Q: The target is a GNAT family acetyltransferase from Bacteroidota, with this sequence: MSGKRLDTERLYLLPTTLEDAEFFMRLVNTPKWLRYIGDRNIKTVDDAKGYIEHRVLSQYKRLGYSSFTIIRKSDHEKLGVCGIYEREGLDSKDIGFAFLPEFEGQGFGYEAASALRDAAFKEFGLSELLAITSQSNLGSQKLLLKLGMQPQGKIVLPNETEELFLFSLSR

The starting design is a 77-residue minibinder: MDNFEKVFMKVLKAFEKGEKSIKIKKSELNEPDEFIENFLNFLKFLIGERGGDHDGRALKVIDVGRKSIWEEFKKED

Backbone model:
């Protein structure tokens, strides 16, 4: 199932599909994903397909947006994932992003996230965007500040114990 | 290595040592003024969450390479 893509100078943001399962399995098992987002217990491509189907595609069907696979135009490498999520415990949608380690520090994060932020307000009809991040995740904090998001406090998600920073941006 | 991370850790180290002000140059961040303002607001938020304002350990960030952005310096007198 193909959805509306977003384009930036160097990137395509394509709605994540089952064809991304092998890449997604690699991404969710990176040290930073495990440390800051958590272990999703995705050990096989079939596990990744199940996750994509139940979490990503389900939301896409319901809301018209979800995760986007970030693809570099020059060589079609898959760099990471970003998305706008409906999350239990939050009153508005949140933006998230994750990259393979070898593609960090090259401005791709801001490029992708800023395009997605703009789409959230201009195309997805949102009036507020949230973000949650670990208090020790300096890279995420920097990116949220570059996006113009402001800290609102701390939050603990349902059935979790970690206090996360909560950021927001309103249109 | 990243300028944001270097300045961030520099400020937190100064706060943990009980310093009352820290001087940085805006050029150390190599970022637009809007980002620098957001960063300064975030640092205020972090210091407040650690009890800094409550304990009288307000950390003032001063740009010594250009016109300073002064916050009122708190003294324990």
């Amino acid at each position: 199932m193909s959805g509306k893509r977003l384009d930036t100078e160097r990137l395509y943001l394509l709605p994540t599909t089952l064809e991304d399962a092998e890449f997604f399995m690699r991404l969710v098992n990176t040290p930073k994903w495990l440390r800051y987002i958590g272990d999703r217990n995705i050990k096989t491509v079939d596990d990744a397909k199940g996750y994509i189907e139940h979490r990503v595609l389900s939301q896409y069907k319901r809301l018209g947006y979800s995760s986007f696979t970030i693809i570099r135009k020059s060589d079609h490498e898959k760099l990471g994932v970003c998305g706008i999520y409906e999350r239990e415990g939050l009153d508005s949608k949140d933006i998230g992003f994750a990259f393979l380690p070898e593609f960090e520090g090259q401005g791709f994060g801001y490029e992708a996230a800023s395009a997605l932020r703009d789409a959230a307000f201009k195309e997805f009809g949102l009036s507020e965007l949230l973000a949650i991040t670990s208090q020790s995740n300096l890279g995420s904090q920097k990116l949220l500040l570059k996006l113009g998001m402001q800290p609102q406090g701390k939050i603990v998600l349902p059935n979790e114990t970690e206090e996360l920073f909560l950021f927001s941006l309103s249109r | 290595m990243d300028n944001f991370e270097k300045v961030f850790m520099k400020v937190l180290k100064a706060f943990e040592k009980g310093e009352k002000s820290i001087k940085i140059k805006k050029s150390e961040l190599n970022e637009p003024d809007e980002f620098i303002e957001n960063f300064l607001n975030f640092l205020k938020f972090l210091i407040g969450e650690r009890g800094g304002d409550h304990d009288g350990r307000a950390l003032k960030v001063i740009d010594v390479g250009r016109k300073s952005i002064w916050e009122e310096f708190k003294k324990e007198d």

A: Every structure here is computed, so each effect on binding is a prediction rather than a measurement.

Q: Does the design with binder mutations E5->R, E31->Q and N38->V retain less affinity than the start?

A: Yes, it is predicted to retain less. Originally, binder E5 rests against target L138, E31 forms a salt bridge with target K142, and N38 touches target L145 and hydrogen-bonds to its backbone. The mutant has no reliable bound structure. Glutamine lacks the charge for that bridge and valine's side chain cannot hydrogen-bond, but the loss can't be assigned to any one mutation.

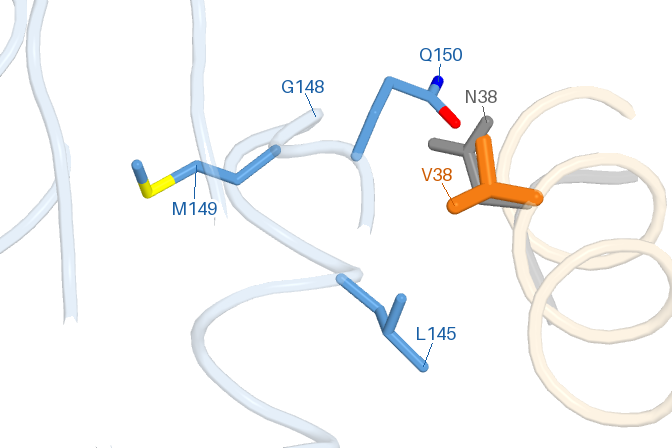
Binder N38->V near target L145, G148, M149 and Q150, with the old side chain gray, the new one orange and target residues blue. Dashes in these pictures mark polar contacts in a single prediction; the description keeps to bonds found in a majority of the models.

Q: I only have budget for designs that improve binding. Does D53->K qualify?

A: It doesn't; predicted binding is about flat. Neither aspartate nor lysine at this spot on the binder's second helix keeps a lasting contact with the target, which may be why reversing the charge matters so little.

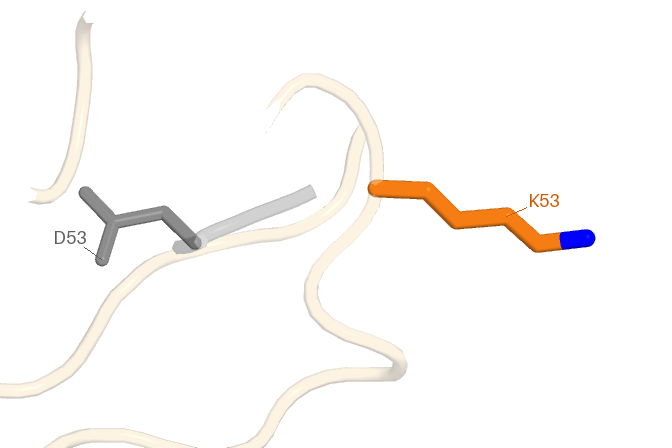
Binder D53->K, with the old binder laid onto the new pose and no target residue close enough to draw.

Q: How's binding affected by L46->K?

A: Negatively, according to the prediction. Binder L46, on the second helix, lies against target F165, and with lysine there the binder can't be placed with confidence. A charged side chain is probably a poor replacement for leucine beside an aromatic ring.

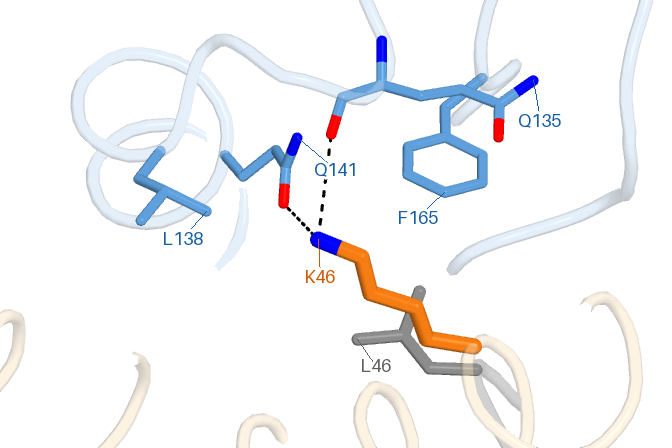
Binder L46->K with target Q135, L138, Q141 and F165.

Q: Is binding gained or reduced with F4->E?

A: Sharply reduced, in the model. F4, on the binder's first helix, nestles against target L138, K142 and L145, and no dependable complex emerges with glutamate. The leucines and the lysine's carbon chain offer a greasy surface, where burying a carboxylate likely costs more than the nearby positive charge repays.

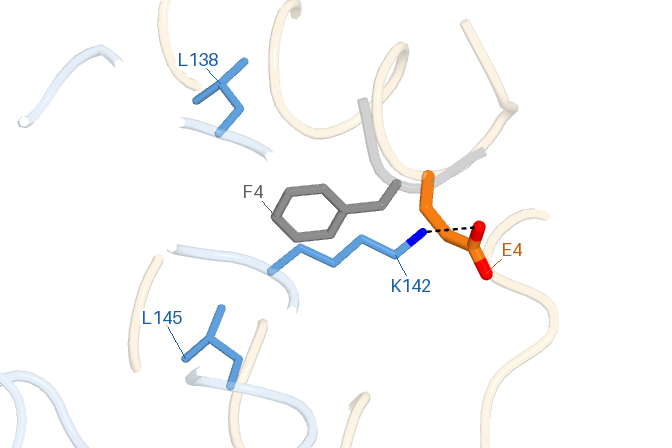
Binder F4->E with target L138, K142 and L145.

Q: Does the F42->K design retain less affinity than the best design so far?

A: Yes, it is expected to retain far less. From the second helix, binder F42 reaches into a largely hydrophobic patch formed by target Q141, L145, P151, F165 and F167. Lysine leaves the binding mode uncertain, presumably because it removes the broad ring and brings a charge into nonpolar surroundings.

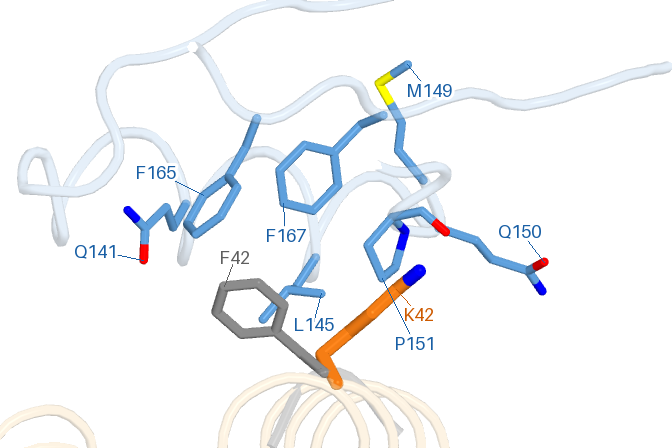
Binder F42->K laid onto the earlier design's pose, with target Q141, L145, M149, Q150, P151, F165 and F167.

Q: Does F8->L earn a place in my budget?

A: It does; predicted binding goes up. At this position on the binder's first helix, leucine keeps the contact that phenylalanine makes with target L138, while binder F4 gains one with target Q141. The smaller hydrophobic side chain may let the neighboring ring settle closer. This becomes the best design so far, and F8->L carries forward.

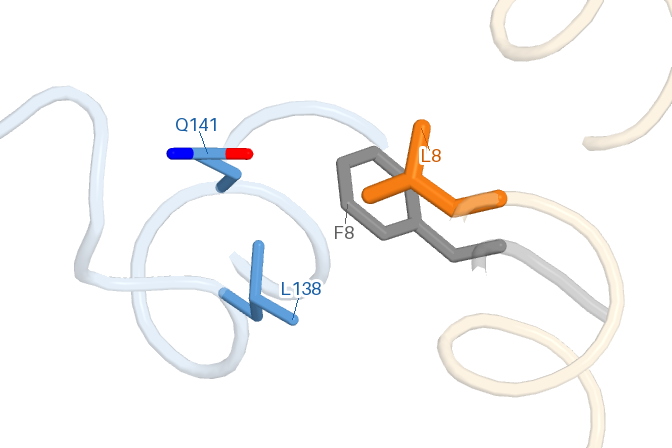
Binder F8->L with target L138 and Q141.

Q: How does N38->T affect binding?

A: Negatively, as modeled. In the best design so far, binder N38 on the second helix touches target L145 and hydrogen-bonds to both its backbone and target Q150. Threonine still touches but makes neither bond, and binder F4 loses target Q141. Although threonine is polar, it seems to lack the reach and geometry of asparagine's amide.

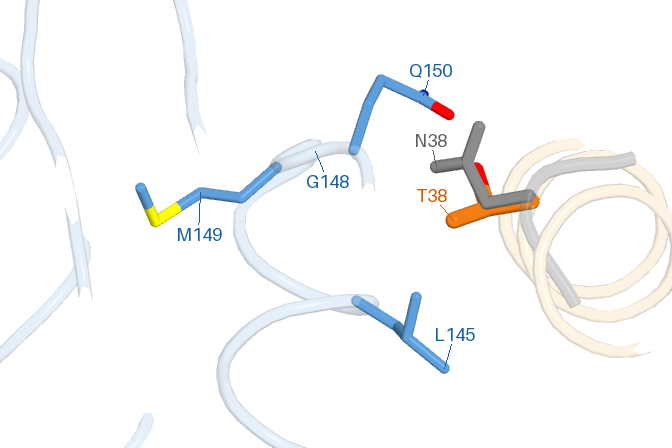
Binder N38->T with target L145, G148, M149 and Q150.

Q: Is binding gained or reduced with E49->Q?

A: Neither; the prediction is essentially unchanged. Binder E49, on the second helix, lies along target K154 and forms a salt bridge with it. Glutamine keeps the packing without the charge pair, suggesting that this bridge adds little.

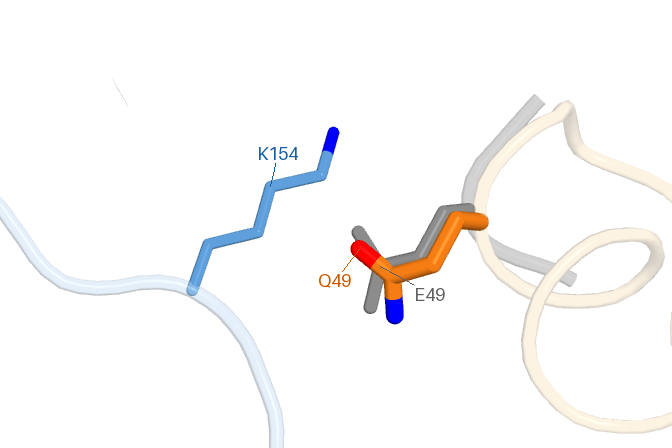
Binder E49->Q with target K154.

Q: Does combining E49->L, D53->K and W70->T leave less affinity than the best design so far has?

A: No, this design is predicted to hold more. Binder position 49 trades its packing and salt bridge with target K154 for a glancing contact with target F165. Binder K53 brings a like charge near target K154, where D53 has no stable contact, and position 70, on the binder's third strand, stays off the interface.

These contacts don't readily explain the gain. D53->K alone is about neutral in the starting design, and the other mutations aren't tested separately, so none gets individual credit. All three carry forward in the new best design so far.

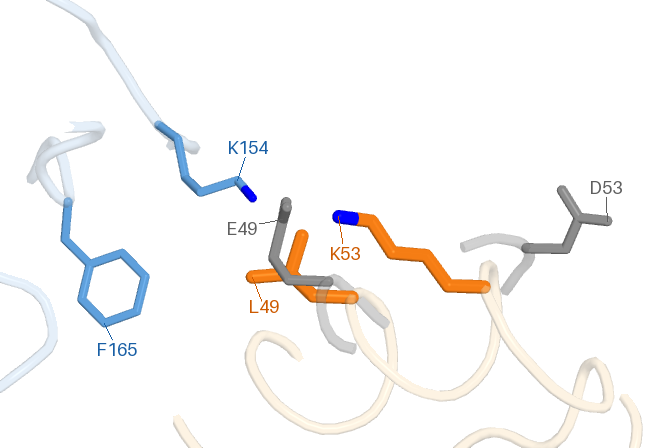
Binder E49->L and D53->K with target K154 and F165.

Q: If I pay only for improved binding, does F39->Q qualify?

A: It doesn't; computed binding falls steeply. Binder F39, on the second helix, only grazes target L145, yet the glutamine design has no trustworthy placement on the target. So light a contact hardly accounts for the loss. The ring may instead support the binder's own core and hold the helix in position.

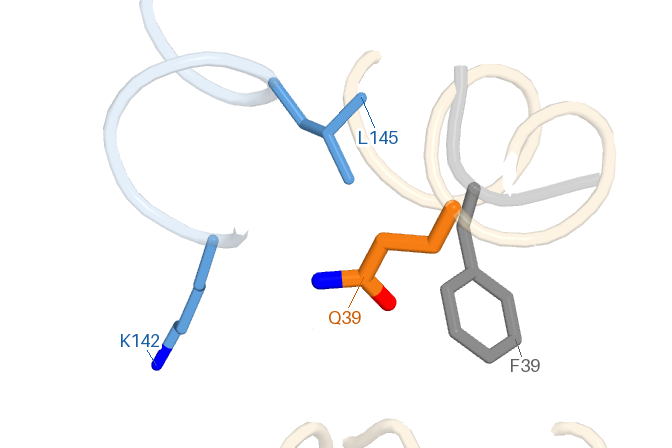
Binder F39->Q with target K142 and L145.

Q: How's binding affected by F42->H?

A: Negatively, the prediction says. Histidine keeps the packing against target L145 and F167 and makes a hydrogen bond to target Q141, but gives up phenylalanine's contacts with target P151 and F165. The new bond apparently doesn't make up for a smaller, more polar ring covering less of the patch.

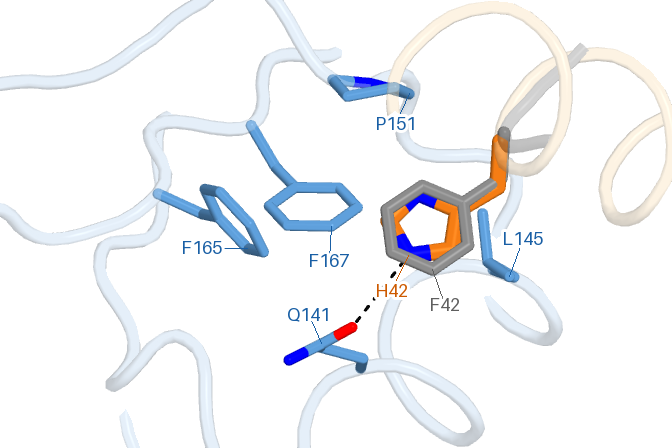
Binder F42->H with target Q141, L145, P151, F165 and F167.

Q: Is binding gained or reduced with P32->D, H54->F and D63->R together?

A: Reduced, by a large predicted margin. These binder positions sit in a loop, the second helix and the second strand, respectively, and none holds a target contact before or after. Elsewhere, binder N38 loses its hydrogen bond to target Q150. A shift in the binder's shape is possible, but the contacts explain little and don't single out a mutation.

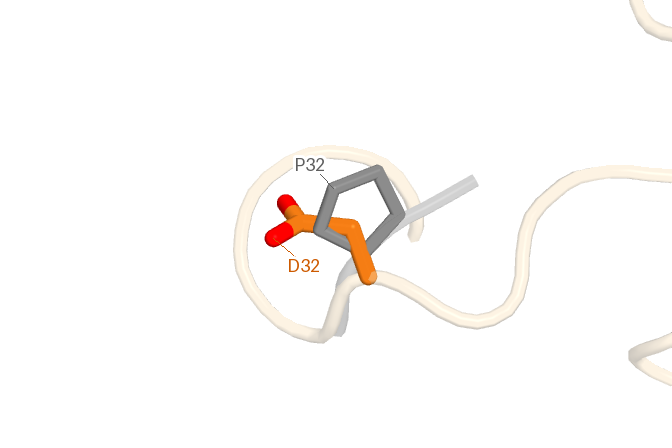
Binder P32->D, with the old binder laid onto the new pose and no target residue near enough to show.

Q: Does the E71->L design retain less affinity than the best design so far?

A: No, its computed affinity is higher. Position 71 lies on the binder's third strand, and neither glutamate nor leucine engages the target consistently, so the contacts offer no explanation. Leucine might suit the strand or its local packing better. E71->L carries forward, making this the best design so far.

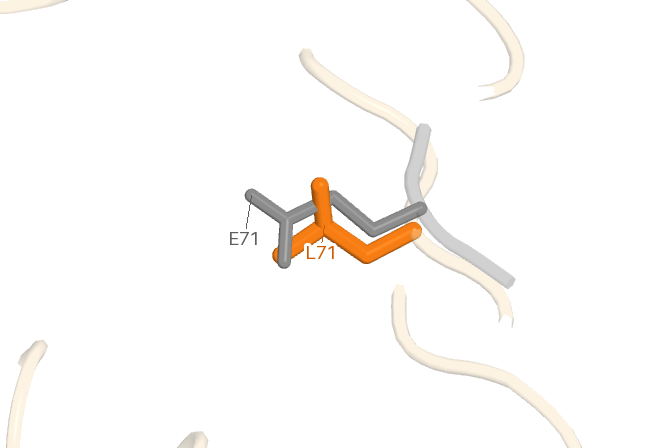
Binder E71->L, with no target residue close enough to draw.

Q: On this background, would F42->K qualify for my budget?

A: It wouldn't; predicted binding drops a long way. Binder F42 still sits against target Q141, L145, P151, F165 and F167, and lysine again yields no convincing complex. The gains elsewhere don't appear to make a charge tolerable in this patch.

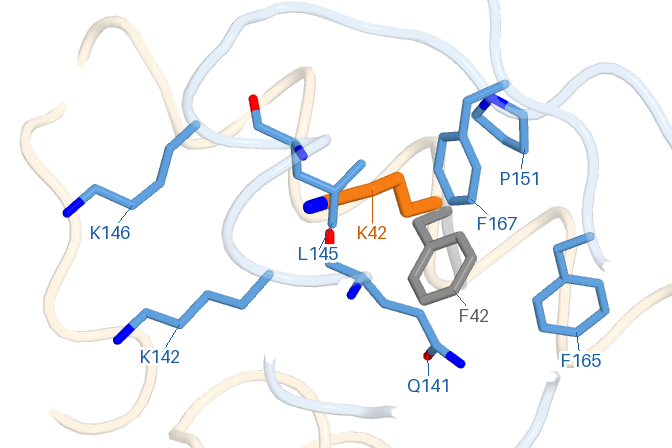
Binder F42->K laid onto the earlier design's pose, with target Q141, K142, L145, K146, P151, F165 and F167.

Q: And how does F42->L affect binding?

A: Negatively, in the model. Leucine reaches target L145 and P151, but not target Q141, F165 or F167. Binder N41 gains a hydrogen bond to target Q150, while binder F4 slips away from target Q141. Taken with histidine and lysine, this suggests that the patch favors a side chain that is both large and nonpolar.

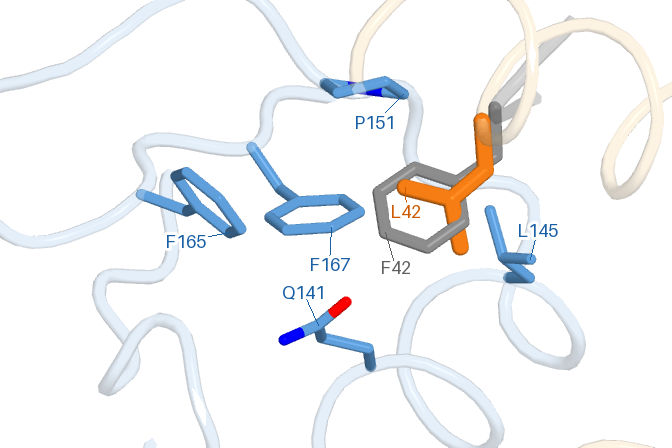
Binder F42->L with target Q141, L145, P151, F165 and F167.

Q: Is binding gained or reduced with E5->D?

A: Neither; it is expected to stay about the same. Both acids at this position on the binder's first helix lean on target L138, so that contact seems to tolerate a shorter side chain. E5 stays.

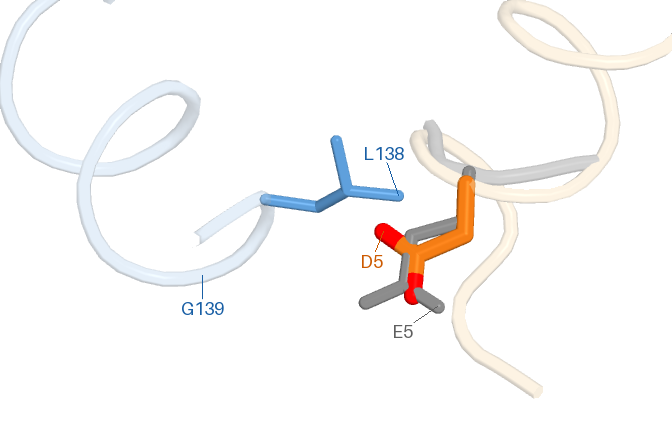
Binder E5->D with target L138 and G139.

Q: Does the F35->W design hold less affinity than the best design so far?

A: Yes, far less, as predicted. Binder F35, on the second helix, fits against target K142, L145 and K146, and tryptophan keeps only the last of these. Target K142 also loses its packing with binder D2 and its salt bridge with binder E31, and binder N38 no longer bonds to the backbone of target L145. The bulkier ring probably fits poorly and pushes its neighbors out of position.

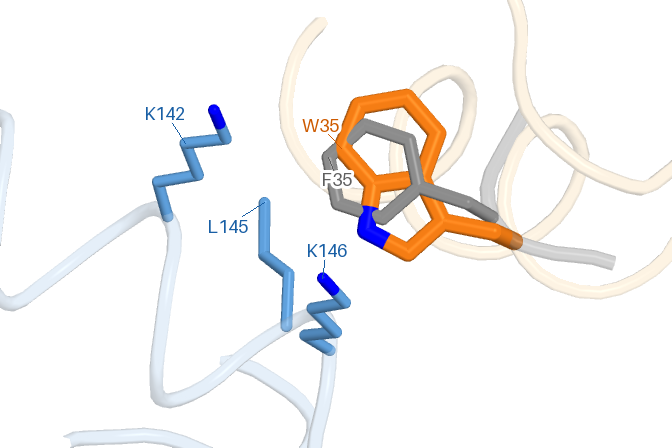
Binder F35->W with target K142, L145 and K146.

Q: Does R57->K qualify as an improvement worth paying for?

A: It doesn't; modeled binding is roughly level. The swap preserves a positive charge in a binder loop where neither side chain makes a persistent target contact, so the design keeps R57.

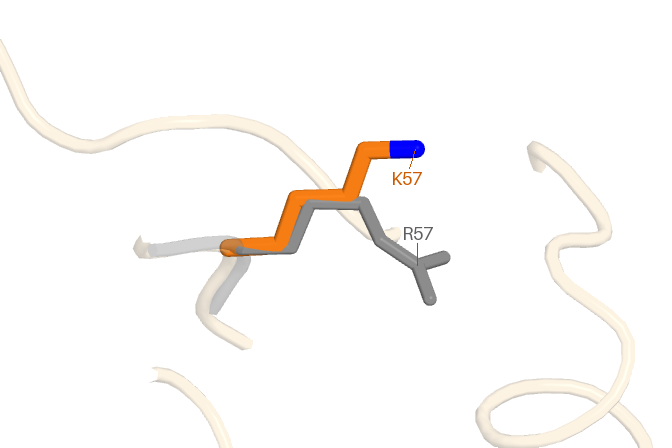
Binder R57->K, with no target residue near enough to show.

Q: Which design is best overall?

A: The one carrying F8->L, E49->L, D53->K, W70->T and E71->L. It is predicted to bind far better than the start, and its interface is modeled with confidence. Its sequence is: MDNFEKVLMKVLKAFEKGEKSIKIKKSELNEPDEFIENFLNFLKFLIGLRGGKHDGRALKVIDVGRKSITLEFKKED

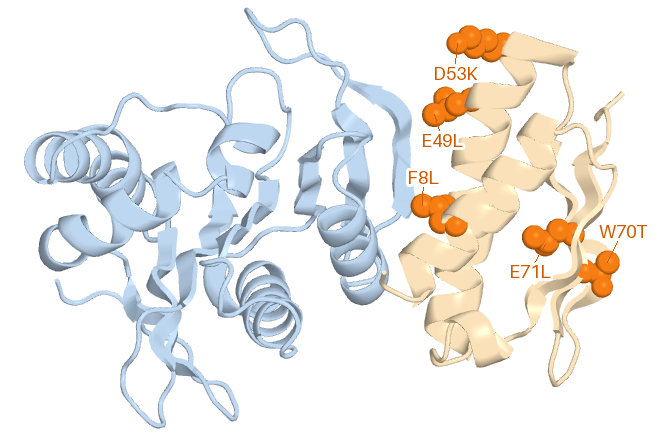
The whole final complex, with the target pale blue, the binder pale orange and side chains that differ from the start as orange spheres.

Q: What does this target want from a binder?

A: The predictions favor well-fitted hydrophobic side chains on the binder's first and second helices. Phenylalanine is preferred at binder position 42, over the patch around target L145, P151, F165 and F167. It is also preferred at position 4, against target L138, Q141, K142 and L145, and at position 35, against target K142, L145 and K146. Leucine suits binder position 8 beside target L138 and position 46 beside target F165. Binder F45 and L49 extend the cover around target F165 in the final design, though neither is tested alone, and binder F39 seems worth keeping despite its faint contact.

Among polar residues, the models favor binder N38, whose amide bonds to target Q150 and the backbone of target L145. Binder D2 and E31 pair with target K142, though their separate worth is unknown, whereas a salt bridge to target K154 looks dispensable.

The predictions argue against putting charges into the hydrophobic contacts at binder positions 4, 42 and 46. They also disfavor a smaller side chain at 42, tryptophan at 35, threonine at 38 and glutamine at 39. Positions away from the interface deserve care too, since mutations there can move predicted binding in either direction.